Designing an antibody against a bacterial ferredoxin domain

How does an antibody grip a surface where acidic side chains, which favor water, sit beside oily ones, which avoid it? That is the problem posed by the strands and loops of this site on a bacterial 4Fe-4S ferredoxin-type domain-containing protein. Every structure and binding verdict here comes from computation, not experiment.

The target sequence: MRRVTPDTIAVVDLAVCDRCGLCLPLCPPEAIHLELNILTVDDATCTGCEKCVAPCPVGALAMTPLTPDSRLLTPSHAGR

The starting antibody Fv: VH: QVQLVQSGAEVKKPGSSVKVSCKASGGSFSYYLFHWVRQAPGQGLEYLGYILPSYGLTNYNEKFKGRVTITADKSTSTAYMELSSLRSEDTAVYYCARLRGGGGGGGIGYWGQGTMVTVSS VL: DVVMTQSPLSLPVTLGQPASISCRSSQSLDYGYGGNGLYWFQQRPGQSPRRLIYKVSNRDSGVPDRFSGSGSGTDFTLKISRVEAEDVGVYYCMQSLVFPVTFGQGTKLEIK

Folding the sequences together gives this model.
Amino acid sequence: MRRVTPDTIAVVDLAVCDRCGLCLPLCPPEAIHLELNILTVDDATCTGCEKCVAPCPVGALAMTPLTPDSRLLTPSHAGR
Amino acid sequence: QVQLVQSGAEVKKPGSSVKVSCKASGGSFSYYLFHWVRQAPGQGLEYLGYILPSYGLTNYNEKFKGRVTITADKSTSTAYMELSSLRSEDTAVYYCARLRGGGGGGGIGYWGQGTMVTVSS
Amino acid sequence: DVVMTQSPLSLPVTLGQPASISCRSSQSLDYGYGGNGLYWFQQRPGQSPRRLIYKVSNRDSGVPDRFSGSGSGTDFTLKISRVEAEDVGVYYCMQSLVFPVTFGQGTKLEIK
């Protein structure tokens, strides 16, 4: 059965993130992790729901295109 | 099921270098920290450092004073640890590990099978 | 570095009896909004370490429910409600909150 993958995932700007951890409990699938003071979002688990973005007090989280097809804009969209 | 498979045992002379590989299969690679840990015979666990492949981010335990280098190849889902200027005290089993389980519901943290590195004079 | 101190270092236990292993960290491992970097690992003789418990009290998949973890701040405990022969090995606590990752000394569990 084909799984619907999200078009975007949350990605952390590690230079902006203050590692407060507020976003951890906001992620229903638990795709957000803190390890050695590094906050990451697991691309295999994120559903693209965006629940973590607005509550971040420093704006360190943003939705970024996930799929390999977003990278295909380079070769596939060259008019072929 | 994630599996971490390491390269085979090595016997090295003092002053040389060793590079151990760790191939991750059956799961995501790029957004996990991959750690390197060693265990000398009969001893506890000692931490070397990590890599986060998606960001190319590394950090190394100061105890090794720049002798350790950790890299990754995302296209093969393989992490590498190189230890230079080997001494007999570096004789140990070297492990790669993904210490955090995946996703919701508490996945399993994963350790490689270990790579015995023997440094003999 | 965060120092992780385990006790006891040697734990002989009679089959079927409970076992308890203490781990203390040199600084708090509590983290805002429920984060905690405290893990427990088991290393059976001749094998790689295996994670048992993540984030203080959560069992990994396939870990028997006789294993439980508890604690907060600087004080943590791993309990085995009824020790079985397969539980022989060395148990490590570990923190992965602050670089570098640090481990307890290990507790060798044996059947007496």
């Amino acid at each position: 059965m084909r799984r619907v993958t999200p078009d975007t995932i949350a990605v952390v700007d590690l230079a902006v993130c203050d590692r407060c951890g507020l976003c951890l409990p906001l992620c229903p699938p638990e795709a957000i992790h803190l390890e050695l003071n590094i906050l990451t979002v697991d691309d295999a688990t994120c559903t693209g729901c965006e629940k973590c973005v607005a509550p971040c007090p420093v704006g360190a989280l943003a939705m970024t295109p996930l799929t390999p097809d977003s990278r295909l804009l380079t070769p596939s969209h060259a008019g072929r | 099921q994630v599996q971490l498979v390491q390269s085979g045992a090595e016997v090295k002379k003092p002053g040389s270098s060793v590079k151990v590989s760790c191939k991750a299969s059956g799961g995501s690679f790029s957004y996990y920290l991959f750690h390197w840990v060693r265990q000398a015979p009969g001893q506890g666990l000692e931490y070397l450092g990590y890599i986060l492949p998606s960001y190319g981010l590394t950090n190394y335990n100061e105890k090794f004073k720049g002798r350790v280098t950790i890299t990754a190849d995302k296209s093969t889902s393989t992490a590498y640890m190189e230890l230079s200027s080997l001494r007999s005290e570096d004789t140990a089993v070297y492990y790669c590990a993904r210490l955090r389980g995946g996703g919701g519901g508490g996945g399993i943290g994963y350790w490689g099978q270990g790579t015995m590195v023997t440094v003999s004079s | 570095d965060v120092v992780m101190t385990q006790s006891p270092l040697s734990l002989p236990v009679t089959l079927g009896q409970p076992a308890s292993i203490s781990c203390r960290s040199s600084q708090s491992l509590d983290y805002g909004y429920g984060g905690n970097g405290l893990y427990w690992f088991q290393q059976r003789p001749g094998q790689s370490p295996r994670r048992l418990i993540y984030k203080v009290s959560n069992r990994d998949s396939g870990v028997p429910d006789r294993f439980s973890g508890s604690g907060s701040g600087t004080d943590f405990t791993l309990k085995i409600s009824r020790v079985e022969a397969e539980d022989v090995g060395v148990y490590y606590c570990m923190q992965s909150l602050v670089f570098p990752v640090t481990f307890g000394q290990g507790t060798k569990l044996e059947i007496k």

Numbering is sequential along each chain. Each mutant is compared with the parent sequence, the best design so far.

Problem: What happens with heavy-chain Leu33 to Asn, His35 to Asn and Leu57 to Val? Leu33 grazes target Glu35 and Ile38, His35 grazes target Leu36, and Leu57 rests on Ile38.

Solution: Predicted binding is reduced, and the parent stays. With no reliable model of the complex, contacts cannot explain why.

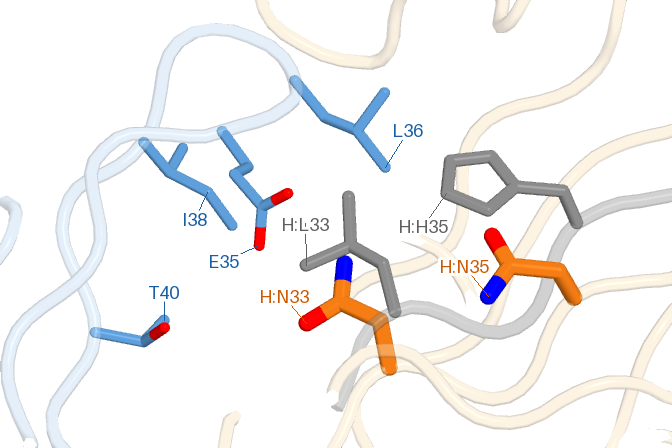
Heavy-chain Leu33 to Asn and His35 to Asn, old side chains gray and new orange, with target Glu35, Leu36 and Ile38 in blue. Dashes in these pictures mark polar contacts in a single prediction; the discussion ignores those that don't recur across predictions.

Problem: Heavy-chain Leu99, in the CDR-H3 loop, only brushes target Glu35. What does Leu99 to Arg do?

Solution: The predicted effect is positive, and the mutation is kept. Arginine forms salt bridges with target Glu35 and Asp42, hydrogen-bonds to Thr40 and lies against His33. Its long, positive side chain probably suits this acidic patch, outweighing a lost hydrogen bond from heavy-chain Tyr32.

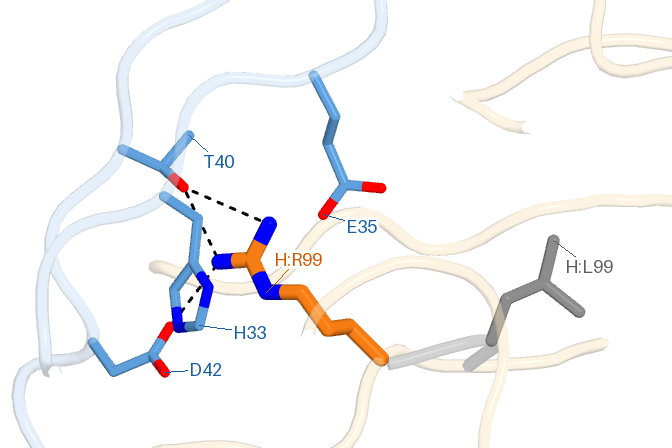
Heavy-chain Leu99 to Arg near target His33, Glu35, Thr40 and Asp42, with the old binder overlaid on the new pose.

Problem: What about heavy-chain Ser28 to Val, Leu33 to Val and Gly107 to Asn? Ser28 hydrogen-bonds to target Asp43, Leu33 skims Leu36 and Ile38, and the Gly107 backbone bonds to Glu35.

Solution: Predicted binding is sharply reduced, and no trustworthy pose emerges. Valine cannot replace serine's side-chain hydrogen bond, but any of the three could be responsible.

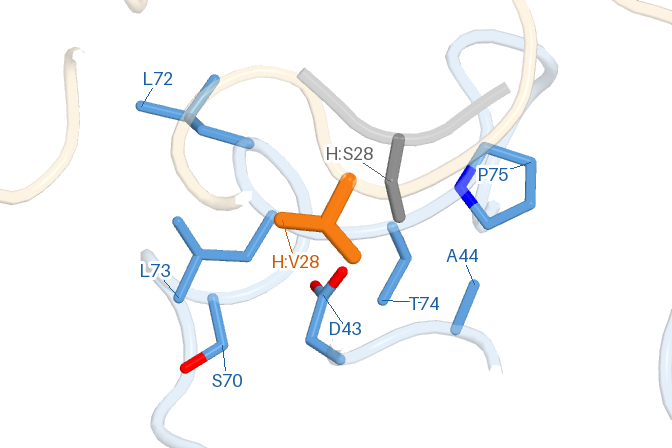
Heavy-chain Ser28 to Val near target Asp43 and Ala44, overlaid on the earlier design's pose.

Problem: How do heavy-chain Tyr31 to Phe and Arg100 to Pro fare with light-chain Gly37 to His? Tyr31 contacts target Ile9 and Asp43, Arg100 grazes Asp42, and Gly37 has no stable partner.

Solution: They are expected to help, and all carry forward. Phe31 keeps the same contacts, Pro100 stays peripheral, and His37 reaches target Glu35. That added contact may contribute, though it is not tested alone.

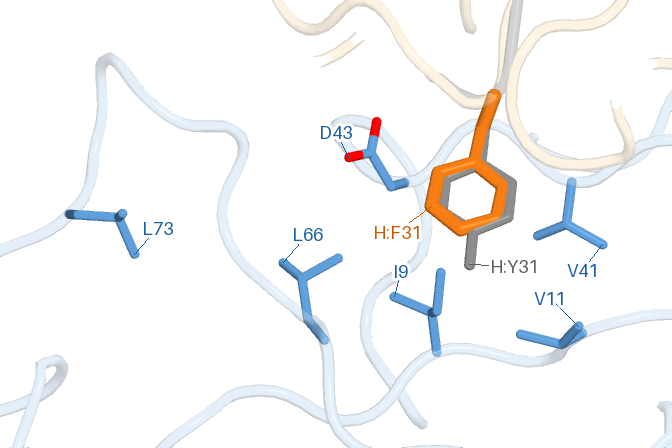
Heavy-chain Tyr31 to Phe with target Ile9, Val11 and Asp43.

Problem: What follows from heavy-chain Phe31 to Arg and Arg99 to Lys, plus light-chain Tyr31 to Gly? Phe31 meets target Ile9 and Asp43, Arg99 bridges Glu35 and Asp42, and the tyrosine contacts target Leu34 and the Arg19 backbone.

Solution: Predicted binding is essentially unchanged, so the parent stays. Arg31 gains a salt bridge to Asp43, perhaps offsetting losses that include the tyrosine's contacts and position 99's links to target Glu35 and Thr40.

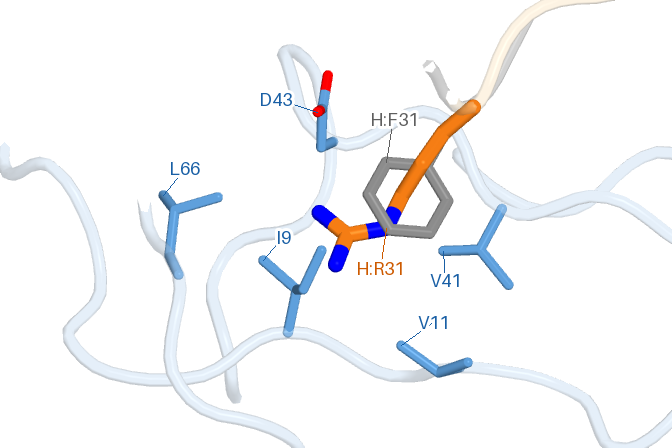
Heavy-chain Phe31 to Arg with target Ile9 and Asp43.

Problem: Heavy-chain Arg99 and Gly107 and light-chain His37 all touch target Glu35. What comes of Arg99 to Leu, Gly107 to Ala and His37 to Glu?

Solution: The predicted effect is strongly negative. The salt bridges and the glycine's backbone bond vanish, and Glu37 makes no lasting contact. Removing positive charge while adding negative charge probably suits this patch poorly.

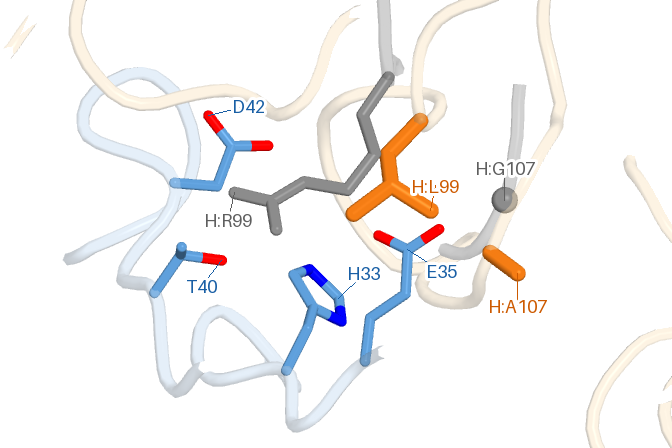
Heavy-chain Arg99 to Leu and Gly107 to Ala with target His33, Glu35 and Asp42.

Problem: The backbone of heavy-chain Gly102 hydrogen-bonds to target Asp42 and Thr45. What does Gly102 to Thr change?

Solution: Predicted binding is about the same, and the mutation is set aside. Threonine touches and bonds to Thr45 but gives up Asp42, apparently an even trade.

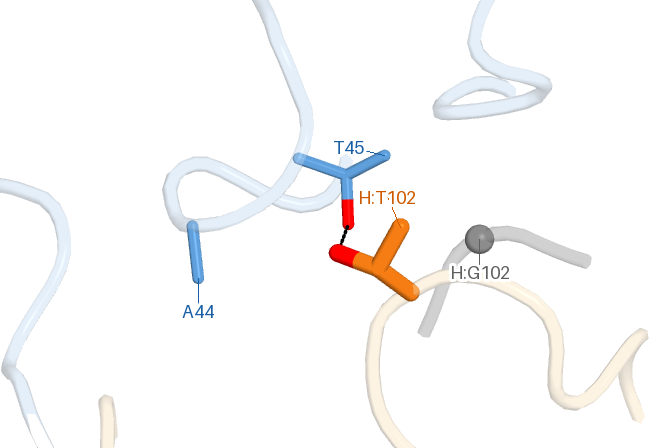
Heavy-chain Gly102 to Thr near target Ala44 and Thr45, with the old binder overlaid on the new pose.

Problem: What about heavy-chain Tyr50 to Phe, Leu52 to Asn and Gly107 to Asn? Tyr50 covers target Leu36 and Ile38, Leu52 meets Thr40, and Gly107 bonds to Glu35.

Solution: This mutant is expected to hurt badly and cannot be placed reliably. Asn107 also appeared in an earlier steep loss, making it a suspect without proving it the cause.

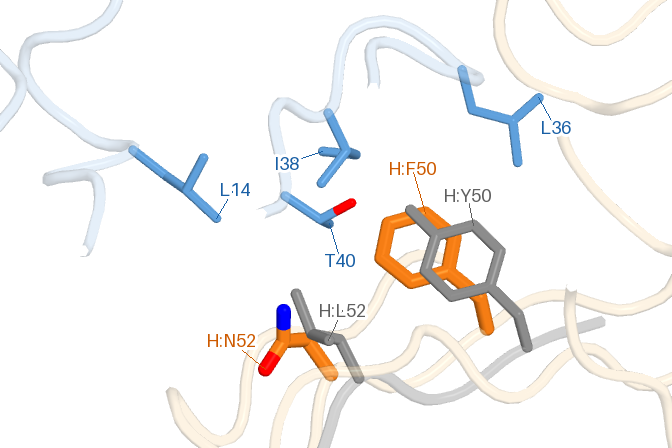
Heavy-chain Tyr50 to Phe and Leu52 to Asn with target Leu36, Ile38 and Thr40.

Problem: How do heavy-chain Gly26 to Asp, Leu52 to Met and Gly107 to Asp fare? Gly26 has no regular contact, while the others touch target Thr40 and Glu35, respectively.

Solution: The predicted effect is negative. Met52 still meets Thr40, but Asp107 puts a negative charge beside Glu35, so repulsion is a likely contributor.

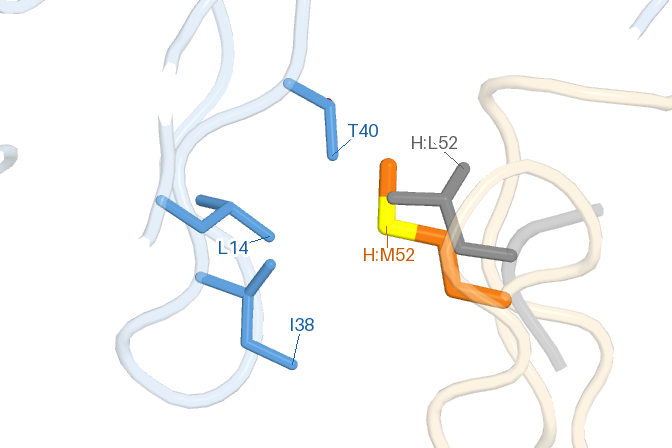
Heavy-chain Leu52 to Met with target Leu14, Ile38 and Thr40.

Problem: What results from heavy-chain Ser28 to Asn, Tyr50 to Met and Gly101 to Asn? Ser28 bonds to target Asp43, Tyr50 covers Leu36 and Ile38, and Gly101 skims His33, Asp42 and Thr45.

Solution: Predicted binding is roughly unchanged, and the parent stays. Asn28 keeps its bond, Met50 loses Leu36, and heavy-chain Arg99 loses its salt bridges. New hydrogen bonds from heavy-chain Tyr32 and light-chain Tyr39 may compensate.

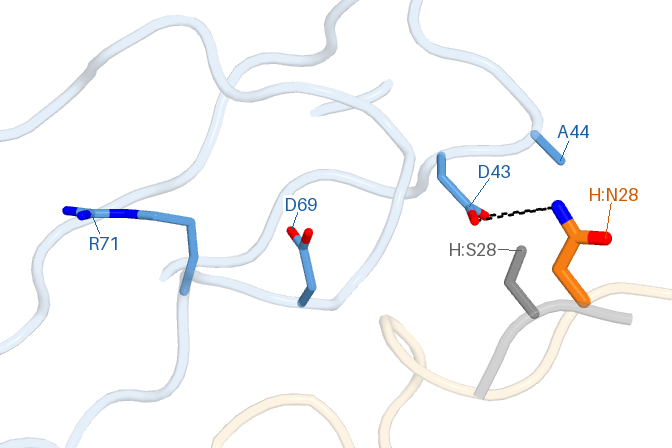
Heavy-chain Ser28 to Asn with target Asp43 and Ala44.

Problem: What if heavy-chain Phe34 to Ile, Leu57 to Val and Gly102 to Thr come together? Phe34 has no stable contact, Leu57 rests on target Ile38, and Gly102 bonds to Asp42 and Thr45.

Solution: Predicted binding is improved, and all three are kept. Ile34 still lacks a partner, Val57 only brushes the target, and Thr102 engages Thr45 as in its neutral solo test. These contacts do not explain the gain.

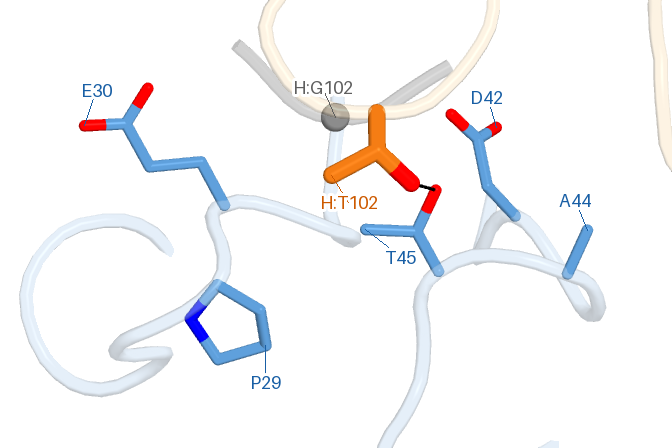
Heavy-chain Gly102 to Thr with target Asp42, Ala44 and Thr45.

Problem: What does heavy-chain Ser54 to Tyr do alongside light-chain Gly32 to Ser and Val101 to Ala? Only Val101 has a steady partner, target Leu36.

Solution: The combination is expected to help and becomes the parent sequence. Tyr54 reaches target Val11, Ala101 retains Leu36, and heavy-chain Tyr50 gains a bond to the Leu36 backbone. Broader coverage of the nonpolar strand may be the reason.

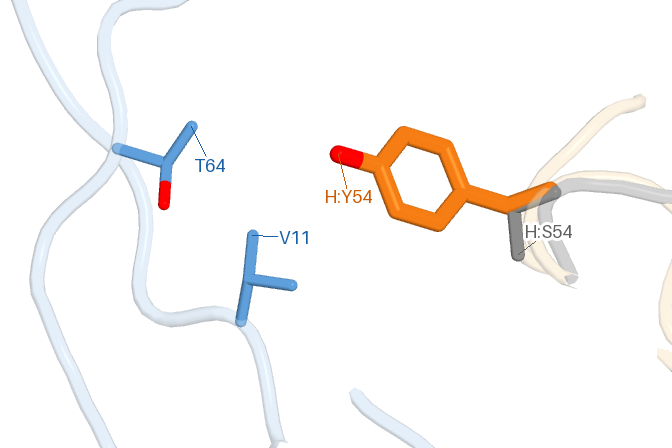
Heavy-chain Ser54 to Tyr with target Val11 and Thr64.

Problem: What about light-chain His37 to Gly, Val98 to Phe and Ala101 to Trp? His37 now grazes target Leu34 and Glu35, Val98 skims Leu36, and Ala101 sits against it.

Solution: Predicted binding is greatly reduced. Trp101 still touches Leu36, but Gly37 loses contact, and heavy-chain Phe31, Leu33 and Tyr50 each give up an interaction. The added bulk may shift the antibody.

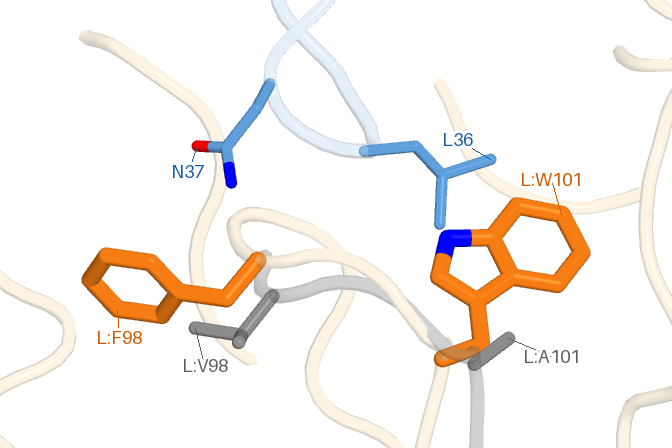
Light-chain Ala101 to Trp and Val98 to Phe with target Leu36 and Asn37.

Problem: Heavy-chain Leu33, in CDR-H1, now lies against target Ile38 and Thr40. What does Leu33 to Gly do?

Solution: The predicted effect is strongly negative. Those contacts disappear, and heavy-chain Tyr50 loses Ile38 and its hydrogen bond. Leucine probably fills space that also supports neighboring contacts.

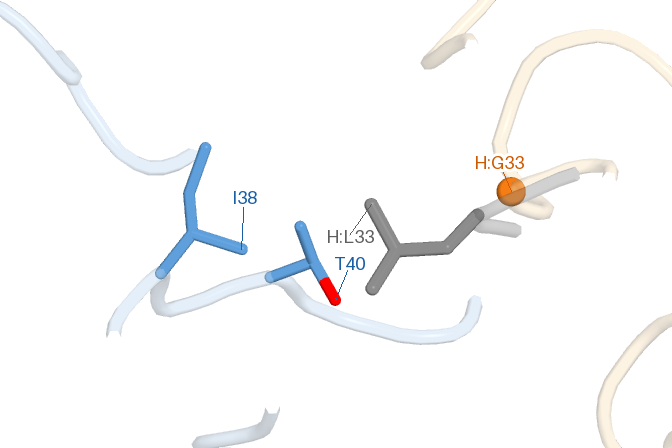
Heavy-chain Leu33 to Gly with target Ile38 and Thr40.

Problem: Heavy-chain Arg99 engages target His33, Glu35, Thr40 and Asp42. What happens with Arg99 to Leu alone?

Solution: It is expected to hurt. Leucine retains only His33, supporting the idea that charge and hydrogen bonding matter here.

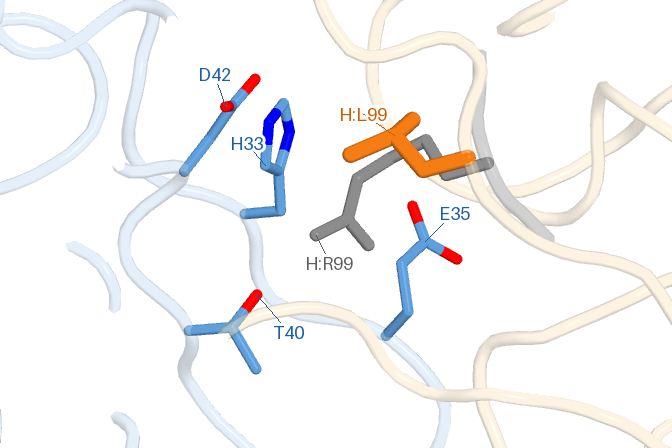
Heavy-chain Arg99 to Leu with target His33, Glu35, Thr40 and Asp42.

Problem: Heavy-chain Tyr55, in CDR-H2, covers target Val12 and Leu14 and bonds to the Val12 backbone. How does Tyr55 to Leu fare?

Solution: Predicted binding is reduced. Leucine keeps Leu14 but loses Val12, probably because it lacks tyrosine's reach and hydroxyl.

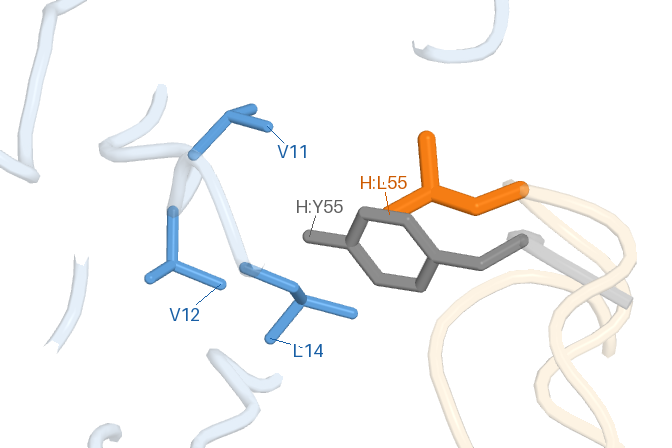
Heavy-chain Tyr55 to Leu with target Val11, Val12 and Leu14.

The best design combines heavy-chain Phe31, Ile34, Tyr54, Val57, Arg99, Pro100 and Thr102 with light-chain Ser32, His37 and Ala101. Its interface is confidently modelled, and predicted binding is greatly improved over the start.

Its sequence: VH: QVQLVQSGAEVKKPGSSVKVSCKASGGSFSFYLIHWVRQAPGQGLEYLGYILPYYGVTNYNEKFKGRVTITADKSTSTAYMELSSLRSEDTAVYYCARRPGTGGGGGIGYWGQGTMVTVSS VL: DVVMTQSPLSLPVTLGQPASISCRSSQSLDYSYGGNHLYWFQQRPGQSPRRLIYKVSNRDSGVPDRFSGSGSGTDFTLKISRVEAEDVGVYYCMQSLVFPATFGQGTKLEIK

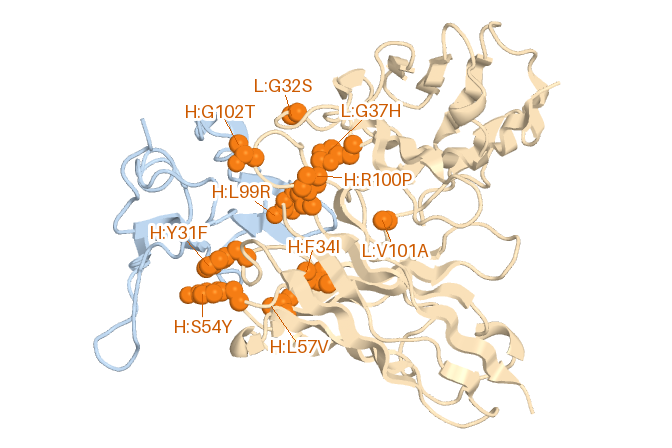
The final complex, target pale blue and antibody pale orange, with mutated side chains as orange spheres.

At the acidic patch of target Glu35 and Asp42, the predictions favor a positive, hydrogen-bonding arginine at heavy-chain 99. Along the strands, they favor a space-filling leucine at heavy-chain 33 and a tyrosine at 55 that reaches the target backbone. Grouped mutations suggest, less firmly, aromatic rings at heavy-chain 31 and 54, glycine at heavy-chain 107 and a small side chain at light-chain 101. The predictions argue against placing acids near target Glu35, crowding Leu36 or removing the packing over Ile38 and Thr40.